Antibody variants against an Enterobacterales Rap1a domain-containing protein

The surface covered by this antibody Fv comprised several helical stretches and an adjoining loop of a Rap1a immunity protein domain-containing protein from Enterobacterales. All structures were modelled, so every effect on binding is a prediction, not a measurement.

Target sequence: MSGEKFLAAWLAKDNEQEQLKANMYLLGVMDATEGKSWCGYTVALPGSLRESIYSYFRKLPENRKKEAAVSLITEALAQDLPCKKGVQP

Starting Fv: VH: QITLKESGPTLVKPTQTLTLTCTFSGFSLPNYEDYDSWIRQPPGKALEWLASINDLDRKSNNPSLKSRLTVTKDTSKNQVVLTMTNMDPVDTATYYCARREHDYYSFTTKMIWGQGTLVTVSS VL: DIQMTQSPSSLSTSVGDRVTITCRASQDIRSLLAWYQQKPGKAPKLLIYAASTLESGVASRFSGSGSGTDFTFTISSLQPEDVATYFCQQNKIVALTFGQGTKLEIK

Computed backbone of the complex, before any changes:
């Protein structure tokens, strides 16, 4: 899904089902990318991770929000929580 | 609403291994990102974090005690277990389990404590 | 690792007085801070979470403020039942850290 579509579901106030779908998508992206693109599950609590992603999306130009949500979420997490070993696969 | 209860021996001899179990009862649906923690408090002293684990088997241990601590979680039994090796009289403390519940909507975290169990280490 | 520095370490004051306790985090924790009351032989009791949100069933004389690194806990009018140790705790990272506590006594 696109970043704008993910964000709209995640902020769907009074729509718990849409917010749940967005949070399950987010968990899948984090699980698949942690230890590769970003490192922080044992460091940052869930609320802190989500605040970092939300802050990143708020600052994005609108045209970039059309990019894939998985790429944008990964960029947000990698910016704040890079893997410290510096090894690039 | 969730309730936590610590169980295990209340008296341990020096050098023995302590095993404590935290049992969870009463439910909200599990949030597998929530961390369950072991914390101790020596008499008259500050709280000290020991270890944390979540439903995804992600673990973090206090570095000063890391080699002595093992934390495991059995979600089918609603239990978190702490094992602490080579007990010494300085390890006499009240041991608590606690859960840090995450709110997906406000991104806040709130901690729910067990009532604690006193473990005395003496000959 | 996030260190929590709490002051004062002890405080003795009178019923009806305003009590102020401060907590400083070694790094920005936004509003991810909790305040606890602990009486001897009891588990910590949550009073305030998210820096300023009062826990259900907690008396309105307790309040919290601050964000970032500097936080304040206030009892507007001290009552006899408020004799306890009070401490802060950060909720930003998995590694739990607590303030050393403030022992509150009544003269």
């Amino acid at each position: 899904m696109s970043g704008e579509k993910f964000l709209a579901a995640w902020l769907a106030k009074d729509n718990e089902q849409e917010q749940l779908k967005a949070n399950m998508y987010l968990l899948g992206v984090m699980d698949a990318t942690e230890g590769k693109s970003w490192c922080g599950y044992t460091v940052a609590l869930p609320g802190s991770l989500r605040e970092s992603i939300y802050s990143y999306f708020r600052k994005l130009p609108e045209n970039r929000k059309k990019e894939a949500a998985v790429s944008l979420i990964t960029e947000a997490l990698a910016q704040d929580l890079p893997c410290k070993k510096g090894v690039q696969p | 609403q969730i309730t936590l209860k610590e169980s295990g021996p209340t008296l341990v001899k020096p050098t023995q291994t302590l095993t404590l179990t935290c049992t969870f009862s009463g439910f909200s649906l599990p949030n597998y990102e929530d961390y369950d923690s072991w914390i101790r408090q020596p008499p008259g002293k500050a709280l000290e974090w020991l270890a944390s684990i979540n439903d995804l088997d992600r673990k973090s241990n206090n570095p000063s005690l890391k080699s002595r601590l093992t934390v495991t979680k059995d979600t089918s039994k609603n239990q978190v277990v702490l094992t602490m090796t080579n007990m010494d009289p300085v390890d006499t403390a009240t041991y608590y389990c606690a859960r840090r519940e995450h709110d997906y909507y406000s991104f806040t975290t709130k901690m729910i404590w067990g009532q604690g169990t006193l473990v005395t280490v003496s000959s | 690792d996030i260190q929590m520095t709490q002051s004062p370490s002890s405080l003795s004051t009178s019923v009806g007085d305003r009590v102020t306790i401060t907590c400083r985090a070694s790094q920005d924790i936004r509003s991810l801070l909790a305040w606890y009351q602990q009486k001897p032989g009891k588990a910590p009791k949550l009073l305030i979470y998210a820096a300023s949100t009062l826990e259900s069933g907690v008396a309105s004389r307790f309040s919290g403020s601050g964000s970032g690194t500097d936080f304040t806990f206030t009892i507007s009018s001290l009552q006899p039942e408020d004799v306890a140790t009070y401490f802060c705790q950060q909720n930003k990272i998995v590694a739990l850290t607590f303030g050393q506590g403030t022992k509150l006594e009544i003269k």

Numbering is sequential along each chain, and antibody residues are labelled heavy-chain or light-chain. Each mutant was made from, and compared with, the best design so far, called the baseline.

The first swap, light-chain R30->N in CDR-L1, removed an arginine that hydrogen-bonded to target S48 and formed a salt bridge with target E51. With this swap, predicted binding held steady. The shorter asparagine made no stable contact, suggesting that those polar links added little net benefit.

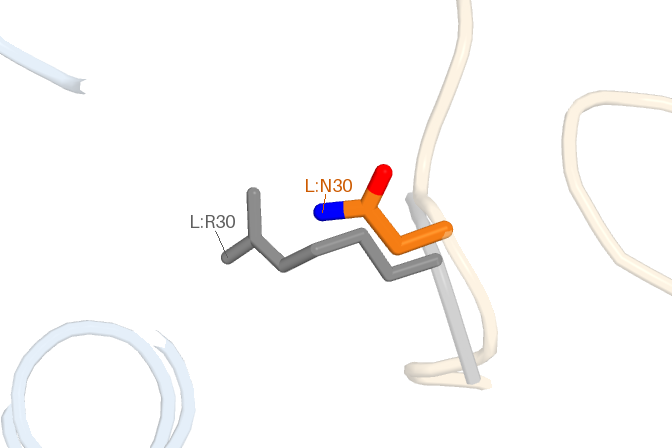
Light-chain R30->N, with the old side chain in gray overlaid on the new in orange; target residues, blue in other close-ups, were too distant to draw. Each close-up shows one of several predicted models, with close polar atoms joined by dashes; the text follows the consensus of the predictions, so the two can differ.

Light-chain K92->L/V94->P changed CDR-L3 residues that formed backbone-to-backbone hydrogen bonds with target L45 and V43, respectively; the valine also rested against target T42, V43 and L45. The pair left the predicted hold looser than the baseline's. No reliable pose emerged. Proline lacks a backbone NH and may have disrupted the pairing, although this mutant could not separate the swaps.

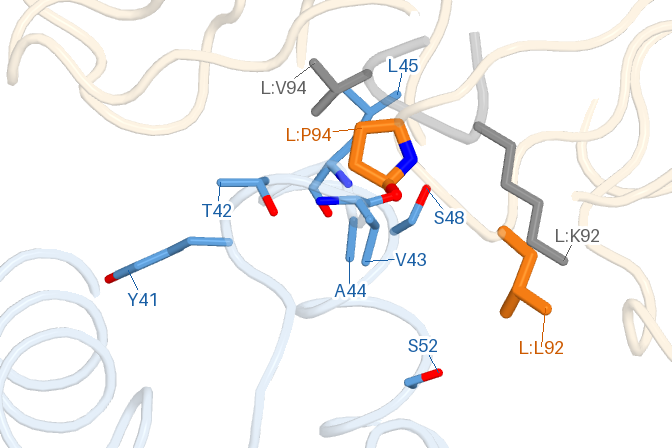
Light-chain K92->L/V94->P beside target Y41 through L45, S48 and S52.

Heavy-chain D55->W replaced a CDR-H2 aspartate that had no stable target contact. The computed verdict was a large gain, and this mutant became the baseline. Tryptophan lay against target L27 and Y41, heavy-chain L56 and S60 gained loop contacts, and heavy-chain R58 moved its salt bridge from target D31 to E34. The indole probably covered exposed nonpolar surface, and removing a negative charge near target D31 may also have helped.

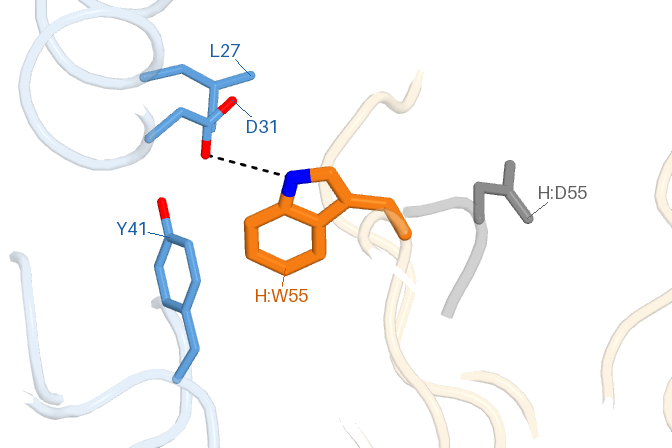
Heavy-chain D55->W with target L27, D31 and Y41.

Light-chain I93->L altered a CDR-L3 residue that only grazed target V43, A44 and L45. Binding was predicted to be neither stronger nor weaker. Leucine settled against target V43, but the small change in shape apparently mattered little.

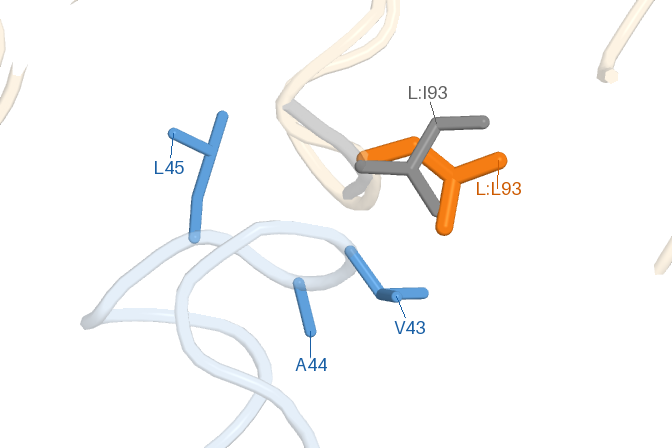
Light-chain I93->L with target V43, A44 and L45.

Heavy-chain Y104->H changed a CDR-H3 tyrosine that lay across target L20, N23 and M24, with its backbone hydrogen-bonded to that asparagine. Modelled in the complex, the mutant seemed a weaker binder. Histidine kept the contacts with target N23 but lost the other residues, suggesting that the larger, less polar ring better covered this helix.

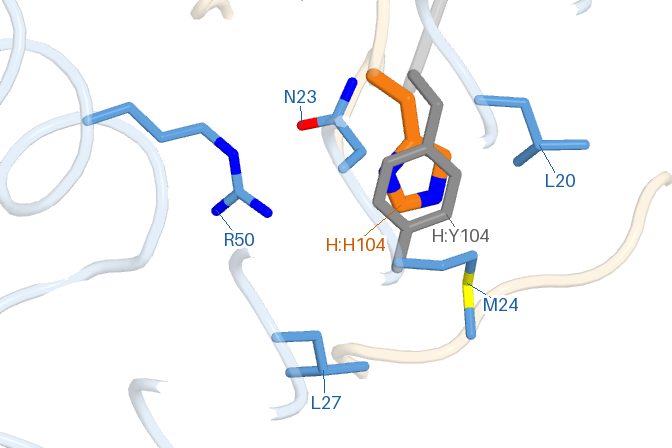
Heavy-chain Y104->H near target L20, N23, M24 and L27.

Light-chain L32->Y replaced a CDR-L1 leucine that touched target S48 and E51. With tyrosine there, computed binding stayed about level. The new residue met target G47 and S48 and hydrogen-bonded to the glycine backbone, perhaps offsetting the lost contact with target E51.

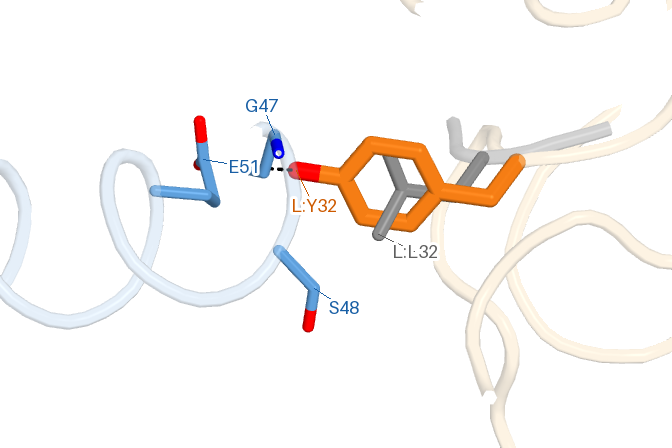
Light-chain L32->Y with target G47, S48 and E51.

Heavy-chain E33->D/L56->I altered a CDR-H1 glutamate that touched target L27 and paired with target R50, and a CDR-H2 leucine resting on target Y41. The swaps left the predicted grip far looser. Aspartate kept the salt bridge, but isoleucine only brushed target Y41. Heavy-chain Y35 also lost loop contacts, and heavy-chain W55 left target L27. Either swap may have unsettled the surrounding packing.

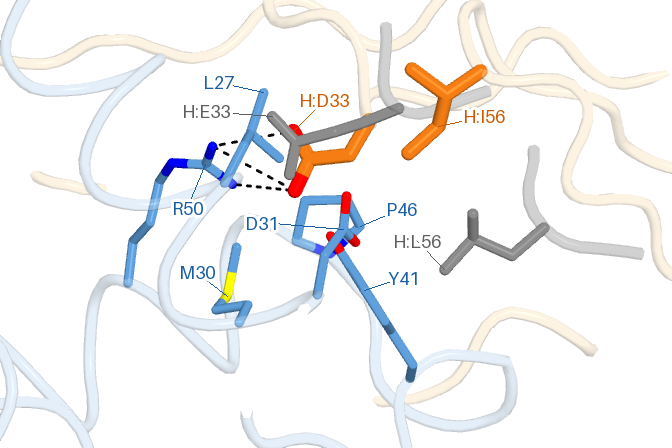
Heavy-chain E33->D/L56->I among target L27, D31, Y41, P46 and R50.

Light-chain K92->L, now alone, changed the residue whose backbone paired with target L45. The predicted verdict was neutral. Leucine kept that bond, which needs no particular side chain, and added contact with target S48. This pointed to proline as the likelier problem in the earlier light-chain pair, although the baseline had since changed.

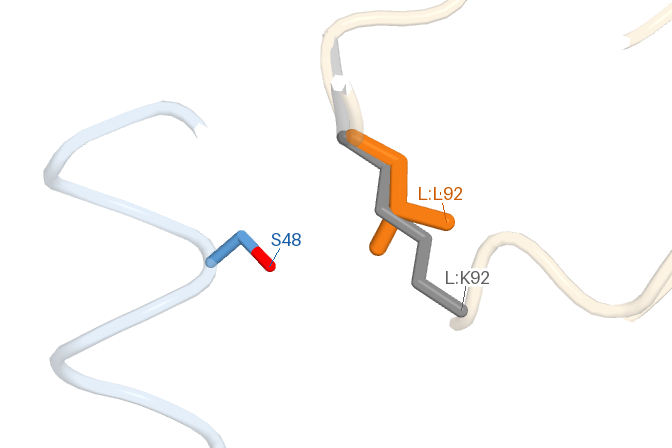
Light-chain K92->L beside target S48.

Light-chain L32->Q put a polar side chain in place of the leucine against target S48 and E51. Expected binding became neither stronger nor weaker. Glutamine kept both contacts, reached target G47 and hydrogen-bonded to target E51. Packing lost by heavy-chain W55 and Y104 may have cancelled the benefit, or the position may simply have been tolerant.

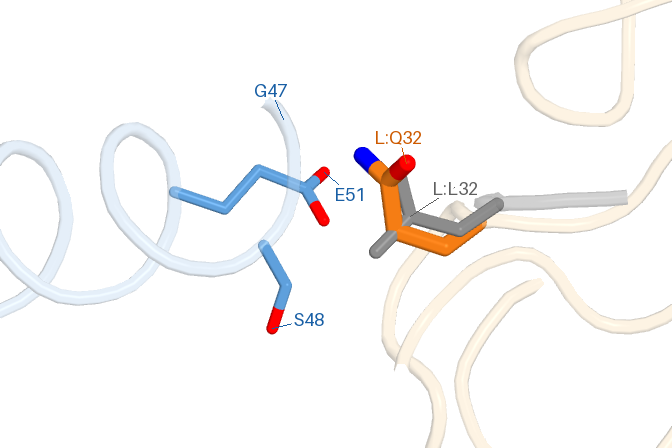
Light-chain L32->Q with target G47, S48 and E51.

Heavy-chain E33->D/Y105->D shortened the glutamate contacting target L27 and R50 and replaced a CDR-H3 tyrosine lying on target E16 and L20. The modelled mutant appeared to bind more weakly. Heavy-chain D33 retained the salt bridge and heavy-chain D105 reached target K13 and Q19, but heavy-chain W55 lost its packing on target L27 and Y41. Both mutants carrying heavy-chain D33 thus disturbed the tryptophan, hinting that side-chain length mattered, though that swap was never tested alone.

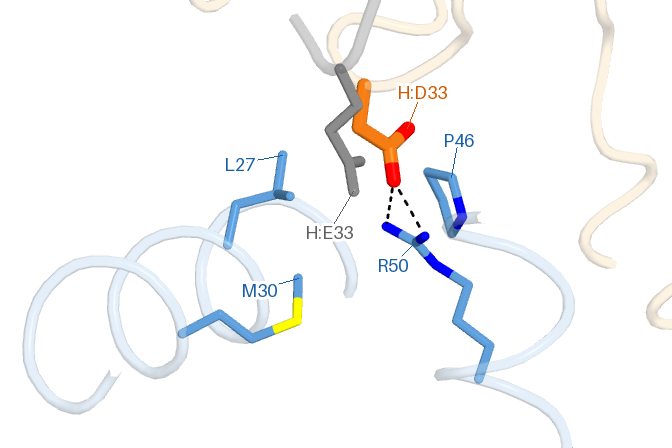
Heavy-chain E33->D with target L27, M30, P46 and R50.

Light-chain N91->Y enlarged a CDR-L3 residue in marginal contact with target L45. With this swap, predicted binding improved, and the mutant became the baseline. Tyrosine also only skimmed target L45, so the contacts did not explain the gain.

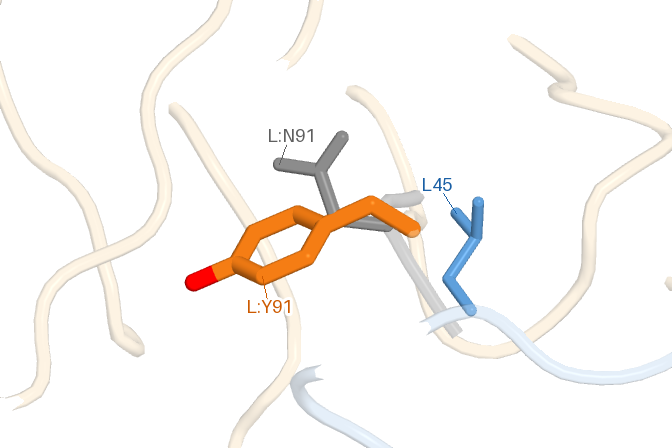
Light-chain N91->Y beside target L45.

Heavy-chain Y35->V/R100->I changed CDR-H1 and CDR-H3 residues that both touched target L45; the tyrosine also met target P46 and hydrogen-bonded to the backbone of target Y41 and A44. The pair left the predicted hold tighter and was carried forward. Valine and isoleucine kept the nonpolar contacts without those bonds, while heavy-chain W55 gained packing on target P46 and a hydrogen bond to target D31. Compact aliphatic groups probably suited this hydrophobic patch, but neither swap could be credited alone.

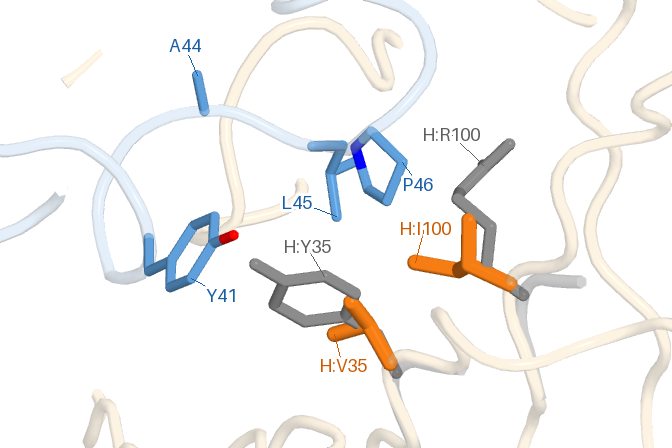
Heavy-chain Y35->V/R100->I with target Y41, A44, L45 and P46.

Light-chain I93->L was repeated on this baseline, where isoleucine still grazed target V43 through L45. The computed verdict was neutral. Leucine again leaned on target V43, consistent with either isomer being adequate.

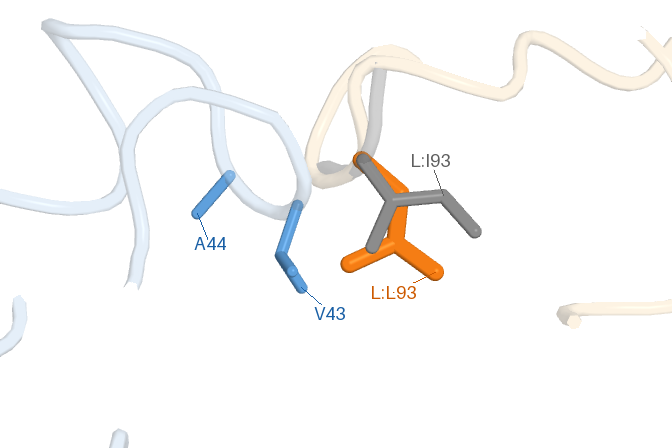
Light-chain I93->L with target V43 and A44.

Light-chain Y91->N restored asparagine in place of the tyrosine skimming target L45. The expected effect was no appreciable change in binding, so the baseline kept tyrosine. Asparagine made similarly faint contact. Tyrosine's earlier advantage therefore seemed uncertain, or dependent on the heavy-chain residues since replaced.

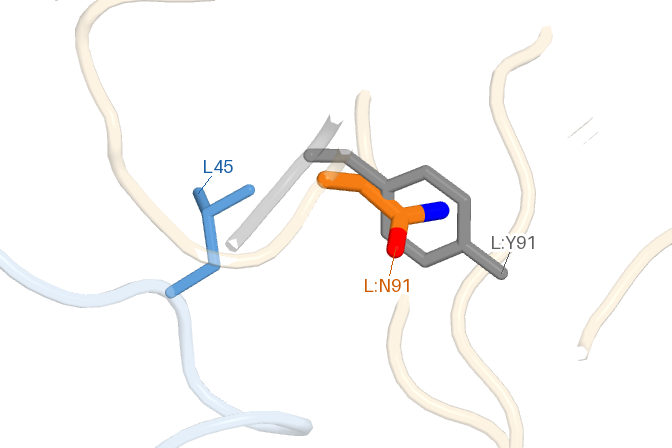
Light-chain Y91->N beside target L45.

Heavy-chain Y32->I/Y105->K replaced a CDR-H1 tyrosine touching target M24 and the CDR-H3 tyrosine now against target E16 and Q19. In the modelled complex, this mutant seemed a weaker binder. Isoleucine reached target M24 and L27, and lysine formed a salt bridge with target E16 but lost target Q19. The new charge pair apparently could not make up for removing the rings, although their separate contributions remained unresolved.

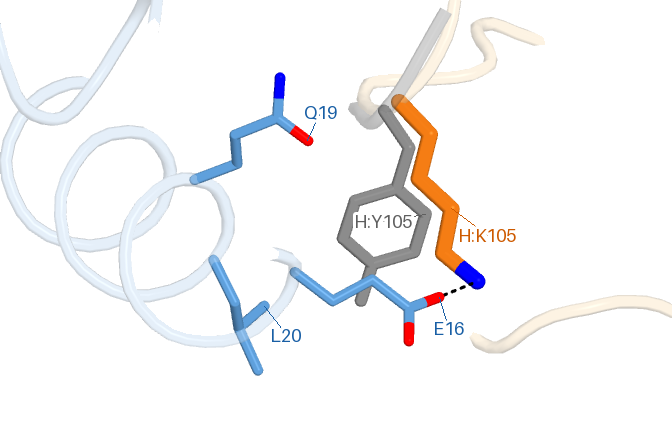
Heavy-chain Y105->K with target E16, Q19 and L20.

Heavy-chain V35->A/light-chain V94->A trimmed one valine lying on target L45 and P46 and another on target T42, V43 and L45. With both swaps, predicted binding weakened. Heavy-chain A35 scarcely reached target L45, and light-chain A94 kept only its backbone bond to target V43. Alanine was probably too small to cover the loop at one or both sites.

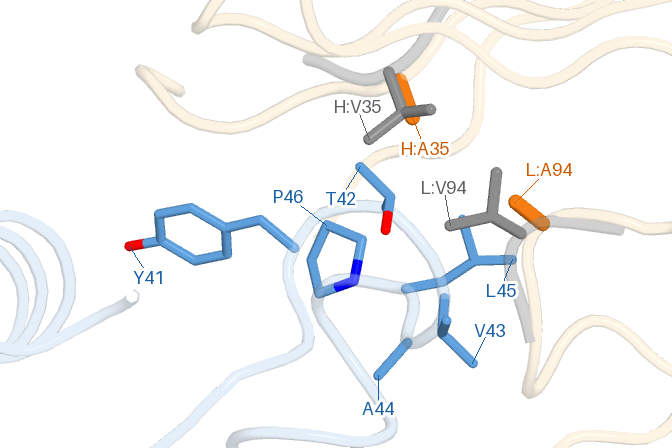
Heavy-chain V35->A/light-chain V94->A along target Y41 through P46.

The best design carried heavy-chain Y35->V/D55->W/R100->I and light-chain N91->Y. It had a confidently modelled interface and was predicted to bind far better than the starting Fv.

Final Fv: VH: QITLKESGPTLVKPTQTLTLTCTFSGFSLPNYEDVDSWIRQPPGKALEWLASINWLDRKSNNPSLKSRLTVTKDTSKNQVVLTMTNMDPVDTATYYCARIEHDYYSFTTKMIWGQGTLVTVSS VL: DIQMTQSPSSLSTSVGDRVTITCRASQDIRSLLAWYQQKPGKAPKLLIYAASTLESGVASRFSGSGSGTDFTFTISSLQPEDVATYFCQQYKIVALTFGQGTKLEIK

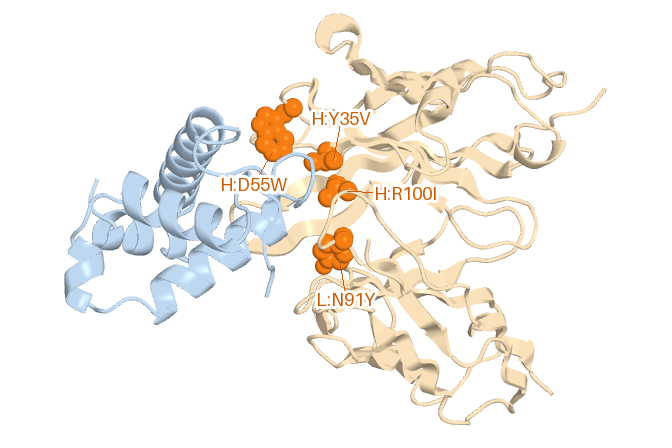
The final complex, with the target pale blue, the antibody pale orange and side chains differing from the start as orange spheres.

Overall, the predictions favored nonpolar coverage of target L27, Y41, L45 and P46, most clearly by tryptophan at heavy-chain 55, supported by the valine and isoleucine pair at heavy-chain 35 and 100. They also favored tyrosine at heavy-chain 104 across target L20, N23 and M24. Evidence from paired swaps supported keeping heavy-chain E33 against target R50, heavy-chain L56 on target Y41, aromatic rings at heavy-chain 32 and 105, and light-chain V94 for both packing and backbone pairing with the target loop. Light-chain 30, 32, 92 and 93 tolerated the single swaps tried, and extra contacts there brought no predicted gain. The predictions argued against histidine at heavy-chain 104 and, less directly, against proline at light-chain 94, alanines over the loop, and changes that pulled heavy-chain W55 away from its patch without compensation.